# Shaping a nanobody interface on FliW

The surface that this nanobody covered on flagellar assembly factor FliW, from Actinomycetes, was a patch of hydrophobic side chains on β-strands, bordered by loops and charged residues. All structures and effects described here were computed from models of the interface, not measured.

Target sequence: MSAATPETADVPVTEPAAVLTFLDPPPGLGHLDRFALTPIDGAGQLFTLRSVDSPETRLFLLDPEPFFPDYHPHLAAETLSRLGLDTAEQQPATVLVVVHPATEDHPHTANLLAPVVINPATAMAVQTLLEGDDWPLRAPLNAA

Starting nanobody: EVQLVESGGGLVQAGGSLRLSCVASGISLDGFAFAWYRQPPGNERDWVATIFAYYTDPADSVKGRFTVSRDNAKNTLYLQMNSLEPEDTATYYCWDIFREIWGQGTLVTVSS

Predicted complex (target, then binder):
């Protein structure tokens, strides 16, 4: 018996999702501040970020390090303080970036201007807008 | 409409090699984000490898034995499987990450 498309499962089974609590609702997402972060791949490079309270609201996040090795944004001390991240003996912040999936007219892009910054010990998060002109809102992910 | 069709599966003895293909239609590979998954008989799907832009990342269980690549001219993704073991027996799927579309699957059986 040849398998049809193996059901319409929304997401492959992976590690249990973490539930992030945003200090401020991400821009454009109304009042939603609780999101499940679920790895899409086993390497932990790609994630869905899905609202707990409104599950049709879904974003894609990625770990920028393998794709943008020069991406070392300066995070404001105030942002780190709000997240409870000191420089001494705290774990470093987890930094993920929003992916804008490709359309017929545009390639996949990553938002390097407004990373999602996470305290991995508490699951508190914020999407913060970086100052200056160092990082683009829509960095292409397509192959050179 | 985007469609993914896997091929290249079959019966192979342990220690052997196979190359799986996933032909994509309806989109250009330049914008692809894809993963290979496998489903062993009676088990859940396990992640095998990801290809995203020119980045590839195999799972630890297959690292060094499996290689992911693509050929944009043929609109085709490949999974080269070497040093196959009976534990690699599974139906192999390619998966379009952002569109959340699965291929039909291709069966790989590794005999001892």
């Amino acid at each position: 018996m040849s398998a049809a498309t193996p059901e319409t499962a929304d997401v492959p089974v992976t590690e249990p999702a973490a539930v992030l609590t945003f200090l401020d609702p991400p821009p454009g997402l109304g009042h939603l501040d609780r999101f499940a972060l679920t790895p899409i791949d086993g390497a932990g490079q790609l994630f869905t970020l899905r609202s707990v309270d409104s599950p049709e609201t879904r974003l894609f996040l990625l770990d920028p390090e393998p794709f943008f090795p020069d991406y070392h944004p300066h995070l404001a001390a105030e942002t780190l303080s709000r997240l409870g991240l000191d420089t001494a003996e705290q774990q470093p912040a987890t930094v993920l970036v929003v992916v804008h999936p490709a359309t017929e007219d545009h390639p996949h892009t990553a938002n390097l201007l407004a990373p999602v910054v996470i305290n991995p010990a508490t699951a508190m998060a914020v999407q913060t807008l970086l100052e200056g002109d160092d990082w683009p809102l829509r960095a292409p992910l397509n192959a050179a | 409409e985007v469609q993914l069709v896997e091929s290249g599966g079959g019966l192979v003895q342990a220690g052997g090699s196979l190359r799986l293909s996933c032909v994509a239609s309806g989109i250009s590979l330049d914008g692809f984000a894809f993963a290979w998954y496998r489903q062993p008989p009676g088990n859940e799907r396990d992640w095998v490898a990801t290809i995203f832009a020119y980045y590839t990342d195999p799972a630890d269980s297959v690292k060094g034995r499996f290689t992911v690549s693509r050929d944009n001219a043929k609109n085709t993704l490949y999974l080269q499987m070497n040093s196959l073991e009976p534990e690699d027996t599974a139906t192999y799927y390619c998966w379009d990450i952002f569109r959340e579309i699965w291929g039909q699957g291709t069966l790989v059986t590794v005999s001892s």

Residues are numbered sequentially along each chain, not by an antibody scheme. Target residues are marked as FliW's, and all others belong to the nanobody. Each mutant was made from and compared with the template, the best design up to that point.

## 1. A33K + F52H

Ala33 in CDR1 grazed FliW His108, while Phe52 in CDR2 lay against FliW Leu46, Leu62, Phe67 and Leu141. Predicted affinity decreased, and the template was kept. The mutant had no reliable binding pose. Histidine may have been too polar for that hydrophobic cluster, or lysine too bulky for its position.

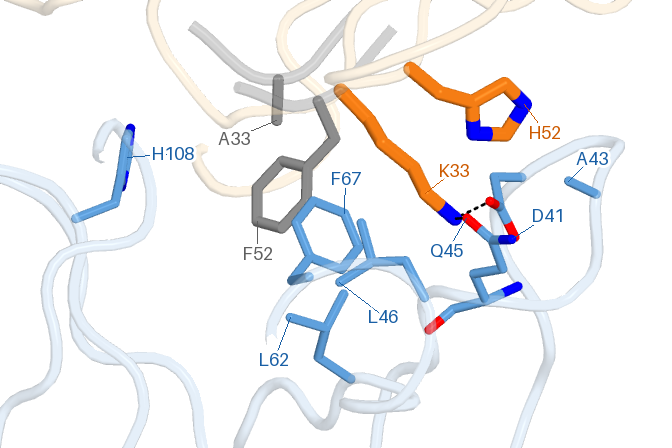
F52H and A33K near FliW Leu46, Leu62, Phe67 and His108, with old side chains gray, new ones orange and target residues blue. Here and below, any dashes link polar atoms that lie close in one sampled model; the discussion ignores those that don't recur across predictions.

## 2. A53D

Ala53 in CDR2 lightly touched FliW Leu141 and Asn142. Aspartate was expected to reduce affinity and was not retained. No convincing complex emerged, perhaps because the carboxylate lacked a suitable polar partner in this arrangement.

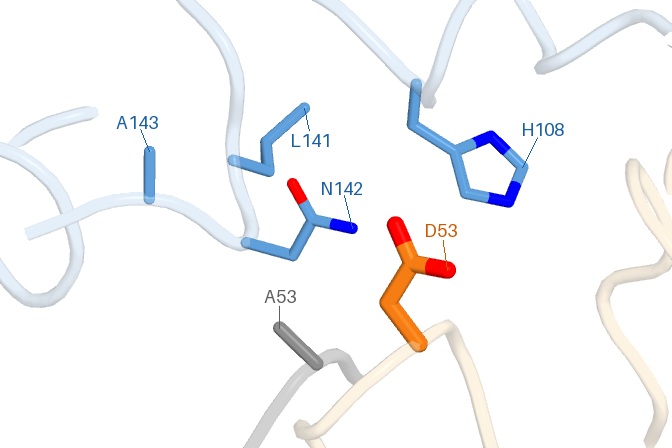
A53D near FliW His108, Leu141 and Asn142.

## 3. Y54D + F98Y

Tyr54 in CDR2 rested on FliW Ala143, and Phe98 in CDR3 contacted FliW Phe60, Val99, Pro101 and His108. Predicted affinity was essentially unchanged, so the template stood. Asp54 only brushed FliW Asn142. Tyr98 stayed against FliW Phe60 and Pro101 and made a backbone hydrogen bond with FliW Arg58. The nanobody shifted, bringing Phe32 onto FliW Phe60, Val99 and Pro101, so gains and losses may have balanced.

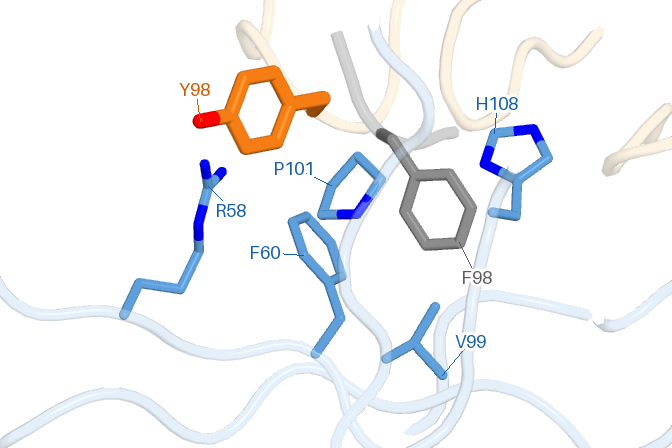
F98Y among FliW Arg58, Phe60, Val99 and Pro101.

## 4. G31R + F98Y

Gly31 in CDR1 made a backbone hydrogen bond with FliW His108, and Phe98 occupied the patch around FliW Phe60. Predicted affinity increased, and this mutant became the template.

Arg31 bonded to FliW Ala102, backbone to backbone, while Tyr98 repeated its contacts from mutant 3. In the shifted pose, Asp30 took up a backbone hydrogen bond with FliW His108, and Phe32 met FliW Phe60 and Pro101. Better seating of CDR1 was a plausible cause, although neither change was tested alone.

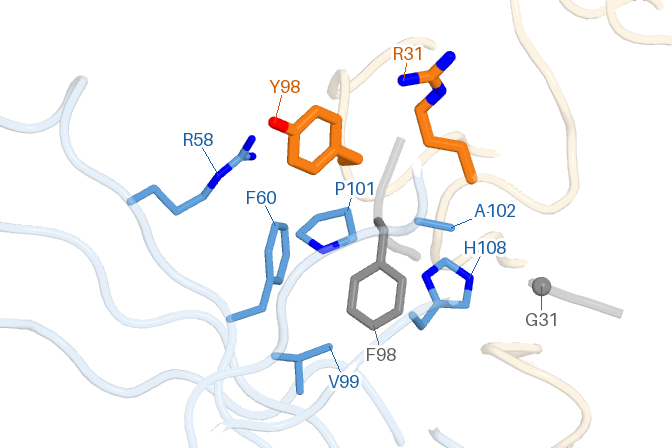
G31R and F98Y near FliW Arg58, Phe60, Pro101 and Ala102.

## 5. F32V

Phe32 in CDR1 now nestled against FliW Phe60, Pro101 and His108. With valine there, predicted affinity fell, and the change was discarded. The model gave no dependable pose. A short, branched side chain probably could not fill the space as the phenyl ring had.

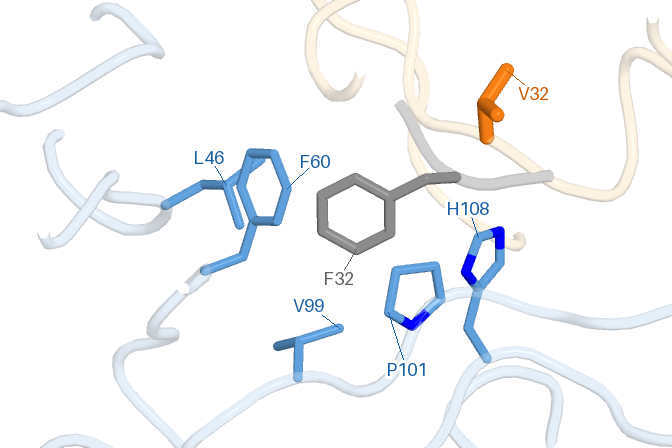
F32V beside FliW Phe60, Pro101 and His108.

## 6. D57Y

Asp57 in CDR2 lay against the like-charged FliW Asp41 and hydrogen-bonded to the backbone of FliW Gly42 and Ala43. The change was expected to reduce affinity, so aspartate stayed. Tyr57 leaned on FliW Ala43 and Gln45 without those bonds, the pose moved, and Tyr55 lost FliW Gln45. The hydrogen bonds apparently mattered more than relief from charge repulsion.

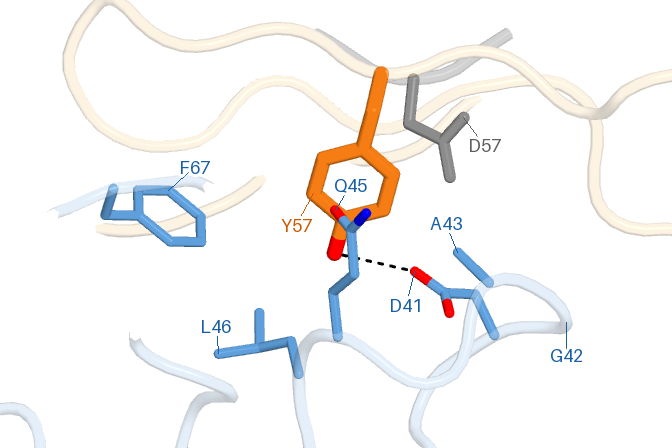
D57Y beside FliW Asp41, Gly42, Ala43 and Gln45.

## 7. F52P

In this template, Phe52 rested on FliW Leu46. Proline caused a large decrease in predicted affinity and was rejected. The complex could not be modelled with confidence. Proline both removes the aromatic ring and restricts the backbone, and either effect could have unsettled CDR2.

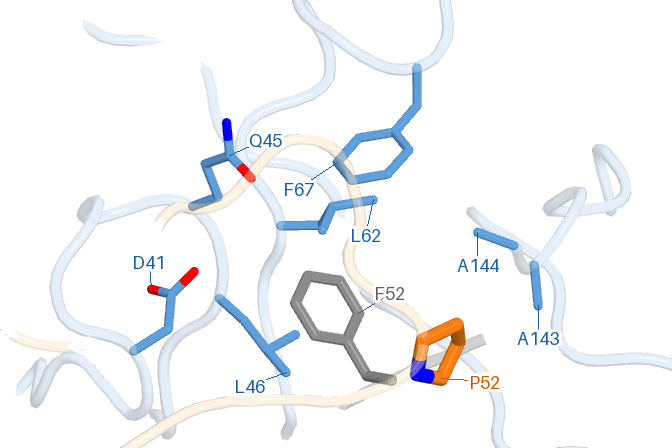
F52P near FliW Leu46, Leu62 and Phe67.

## 8. A53D

This change recurred on a template carrying G31R + F98Y, where Ala53 skimmed FliW His108 and Leu141. It was expected to enhance affinity and was carried forward. Asp53 settled against FliW His108, and Tyr55 gained contact with FliW Leu46. The earlier shift in pose may have put the histidine within reach of the carboxylate. As the contrast with mutant 2 showed, the same change could act differently in different templates.

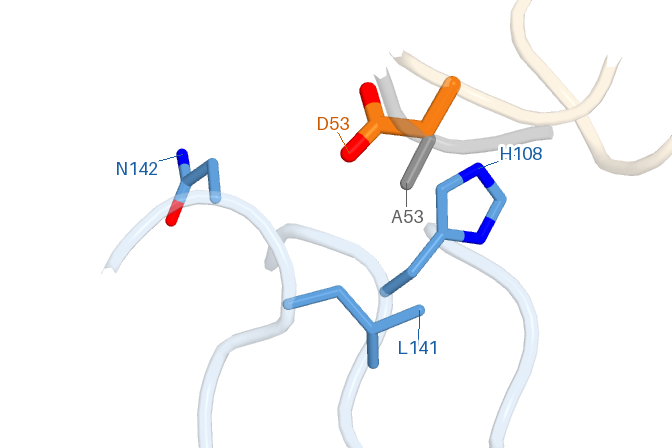
A53D near FliW His108, Leu141 and Asn142.

## 9. D30I + Y54D

Asp30 in CDR1 made a backbone hydrogen bond with FliW His108, and Tyr54 touched FliW Asn142. Predicted affinity rose, and both changes entered the template. Ile30 preserved the bond, Asp54 had no stable partner, and framework Tyr37 left FliW Pro12. These contacts did not explain the gain. Removing a negative charge near FliW Glu104 might have helped, but the two changes were not separated.

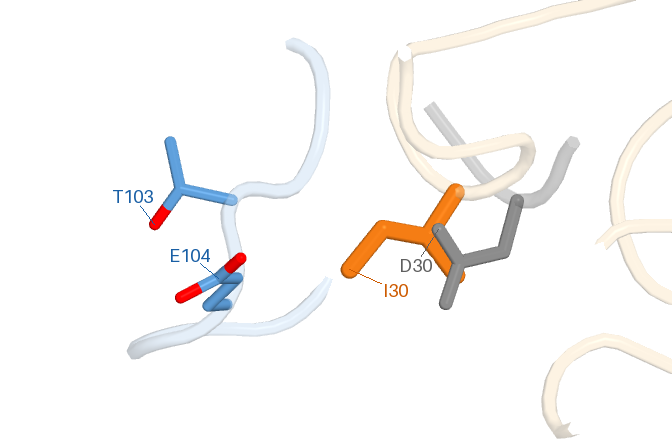
D30I near FliW Thr103 and Glu104.

## 10. F32L + Y55S

Phe32 now contacted FliW Ile40, Phe60 and Val99. Tyr55 in CDR2 hydrogen-bonded to FliW Asp41 and lay across FliW Gln45, Leu46 and Phe67. Predicted affinity dropped sharply, and the template was kept. No credible pose was found, probably because two well-packed aromatic rings had been removed at once.

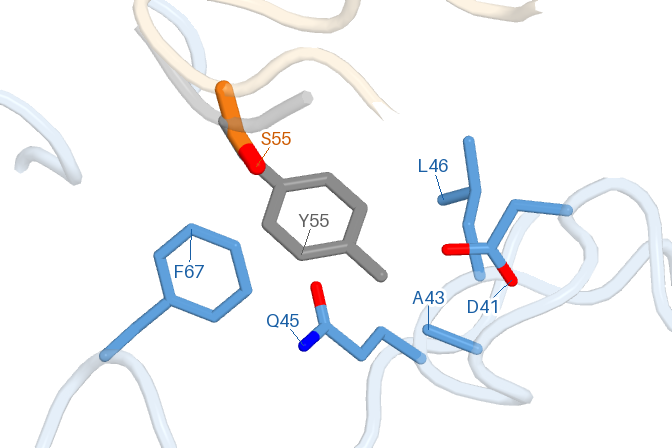
Y55S near FliW Asp41, Gln45, Leu46 and Phe67.

## 11. Y98H + E100D

In CDR3, Tyr98 covered FliW Phe60 and Pro101 and made a backbone hydrogen bond with FliW Arg58. Glu100 formed salt bridges with FliW Arg50 and Arg58. The pair was expected to reduce affinity greatly and was dropped. The binding mode became uncertain. Aspartate keeps the charge but may have been too short to reach the arginines, and histidine offers less hydrophobic surface than tyrosine.

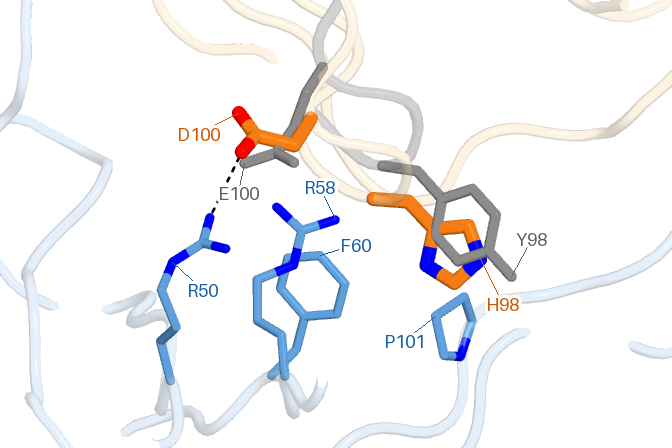
Y98H and E100D near FliW Arg50, Arg58, Phe60 and Pro101.

## 12. A33G + F52I

Ala33 made slight contact with FliW Ile40, while Phe52 sat among FliW Leu46, Phe67, His108 and Leu141. A steep decrease in predicted affinity left the template in place. Again, no pose was trustworthy. Isoleucine is hydrophobic but lacks the breadth of a flat ring, and glycine may also have loosened CDR1.

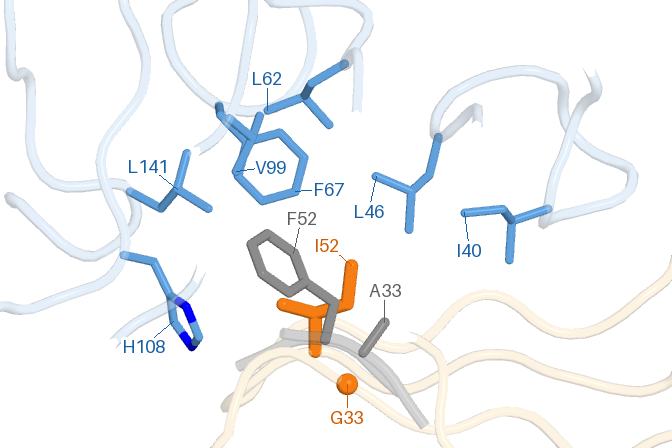
F52I and A33G near FliW Ile40, Leu46, Phe67 and Leu141.

## 13. F32Y + Y55E

Phe32 rested on FliW Ile40, Phe60 and Val99, and Tyr55 linked FliW Asp41 with the patch at FliW Leu46 and Phe67. Predicted affinity decreased markedly, so neither change was kept. The mutant could not be placed reliably. Glutamate may have been repelled by FliW Asp41, and the hydroxyl of Tyr32 may have been unwelcome among nonpolar neighbors.

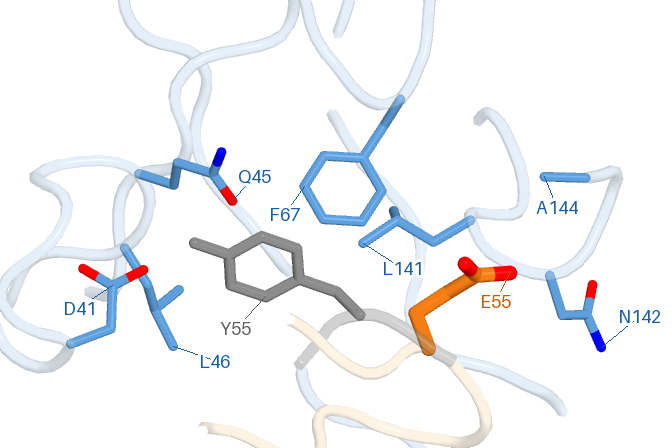
Y55E near FliW Asp41, Gln45, Leu46 and Phe67.

## 14. F32L + D53L

Phe32 held the same hydrophobic site, and Asp53 lay against FliW His108. This mutant was expected to reduce affinity substantially and was set aside.

Leu32 kept FliW Phe60 and touched FliW His108 but lost FliW Ile40 and Val99. Leu53 contacted FliW His108 and Leu141. As the nanobody shifted, Phe52 exchanged FliW His108 for FliW Leu62, and Tyr55 lost its hold on FliW Asp41. New contacts from Tyr37 and Trp95 near the FliW N-terminus apparently did not compensate.

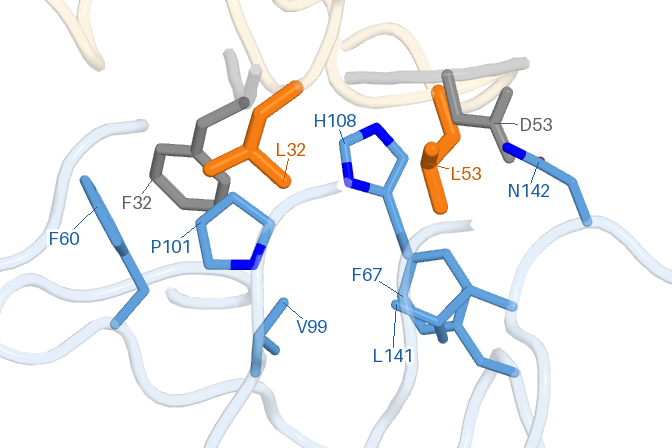
F32L and D53L near FliW Phe60, Val99, His108 and Leu141.

## 15. I97V

Ile97 in CDR3 touched FliW Ile40 and made a backbone hydrogen bond with FliW Arg58. Predicted affinity increased, giving a new template. Val97 retained the FliW Ile40 contact but not the bond, while Arg31 regained its backbone pairing with FliW Ala102. Trimming one methylene group may have let the neighboring loops sit more closely.

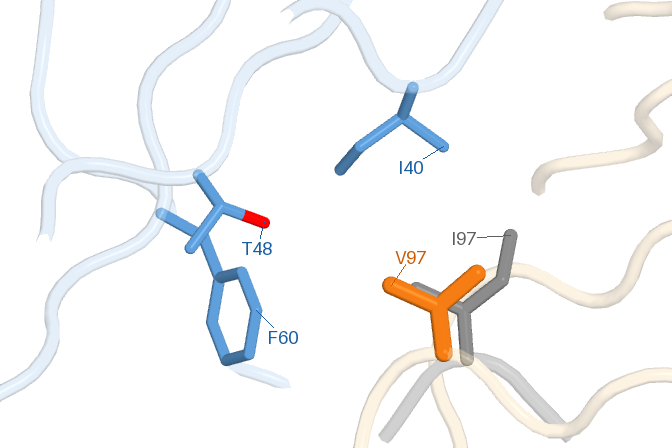
I97V near FliW Ile40, Thr48 and Phe60.

## 16. D57S

Asp57 still lay beside FliW Asp41, bonded to the backbone of FliW Gly42 and Ala43. Serine was expected to reduce affinity severely and was not adopted. Ser57 scarcely reached that loop, and Leu29 lost FliW Glu104, although Trp95 gained FliW Pro12. As with tyrosine, losing the carboxylate's hydrogen bonds probably outweighed removing the repulsion.

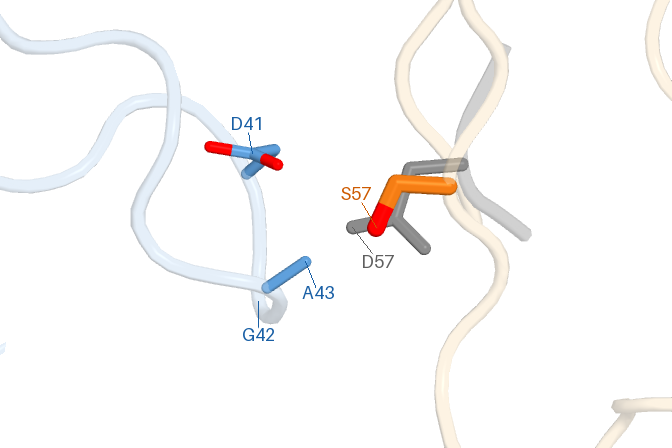
D57S beside FliW Asp41, Gly42 and Ala43.

## The resulting design

Mutant 15 was the best overall, carrying D30I + G31R + A53D + Y54D + I97V + F98Y. Its interface was modelled with confidence, and its predicted affinity was far above that of the starting nanobody.

Final nanobody: EVQLVESGGGLVQAGGSLRLSCVASGISLIRFAFAWYRQPPGNERDWVATIFDDYTDPADSVKGRFTVSRDNAKNTLYLQMNSLEPEDTATYYCWDVYREIWGQGTLVTVSS

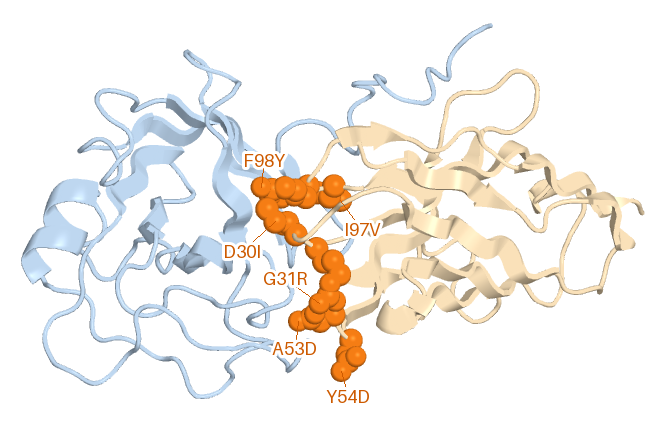
The final complex, with FliW pale blue, the nanobody pale orange and side chains that differ from the start as orange spheres.

## What FliW wants from a binder

The predictions favored aromatic rings on two hydrophobic patches. Phe32 and Tyr98 shared the one formed by FliW Ile40, Phe60, Val99 and Pro101, with the smaller Val97 alongside. Phe52 and Tyr55 covered the other, around FliW Leu46 and Phe67.

At the rim, they favored well-placed polar groups. Tyr55 bonded to FliW Asp41, Asp57 to the adjoining loop backbone, and Glu100 to FliW Arg50 and Arg58. Asp53, useful only after the pose had shifted, ultimately hydrogen-bonded to FliW His108 and Asn142. Arg31 made backbone bonds with FliW Ala102 and His108, whereas position 54 needed no ring.

The models argued against shrinking Phe32 or Phe52, and against replacing Asp57 merely because a like charge lay nearby. Replacing Tyr55, or substituting histidine at 98 and aspartate at 100, also looked unfavorable, although that evidence came only from paired changes.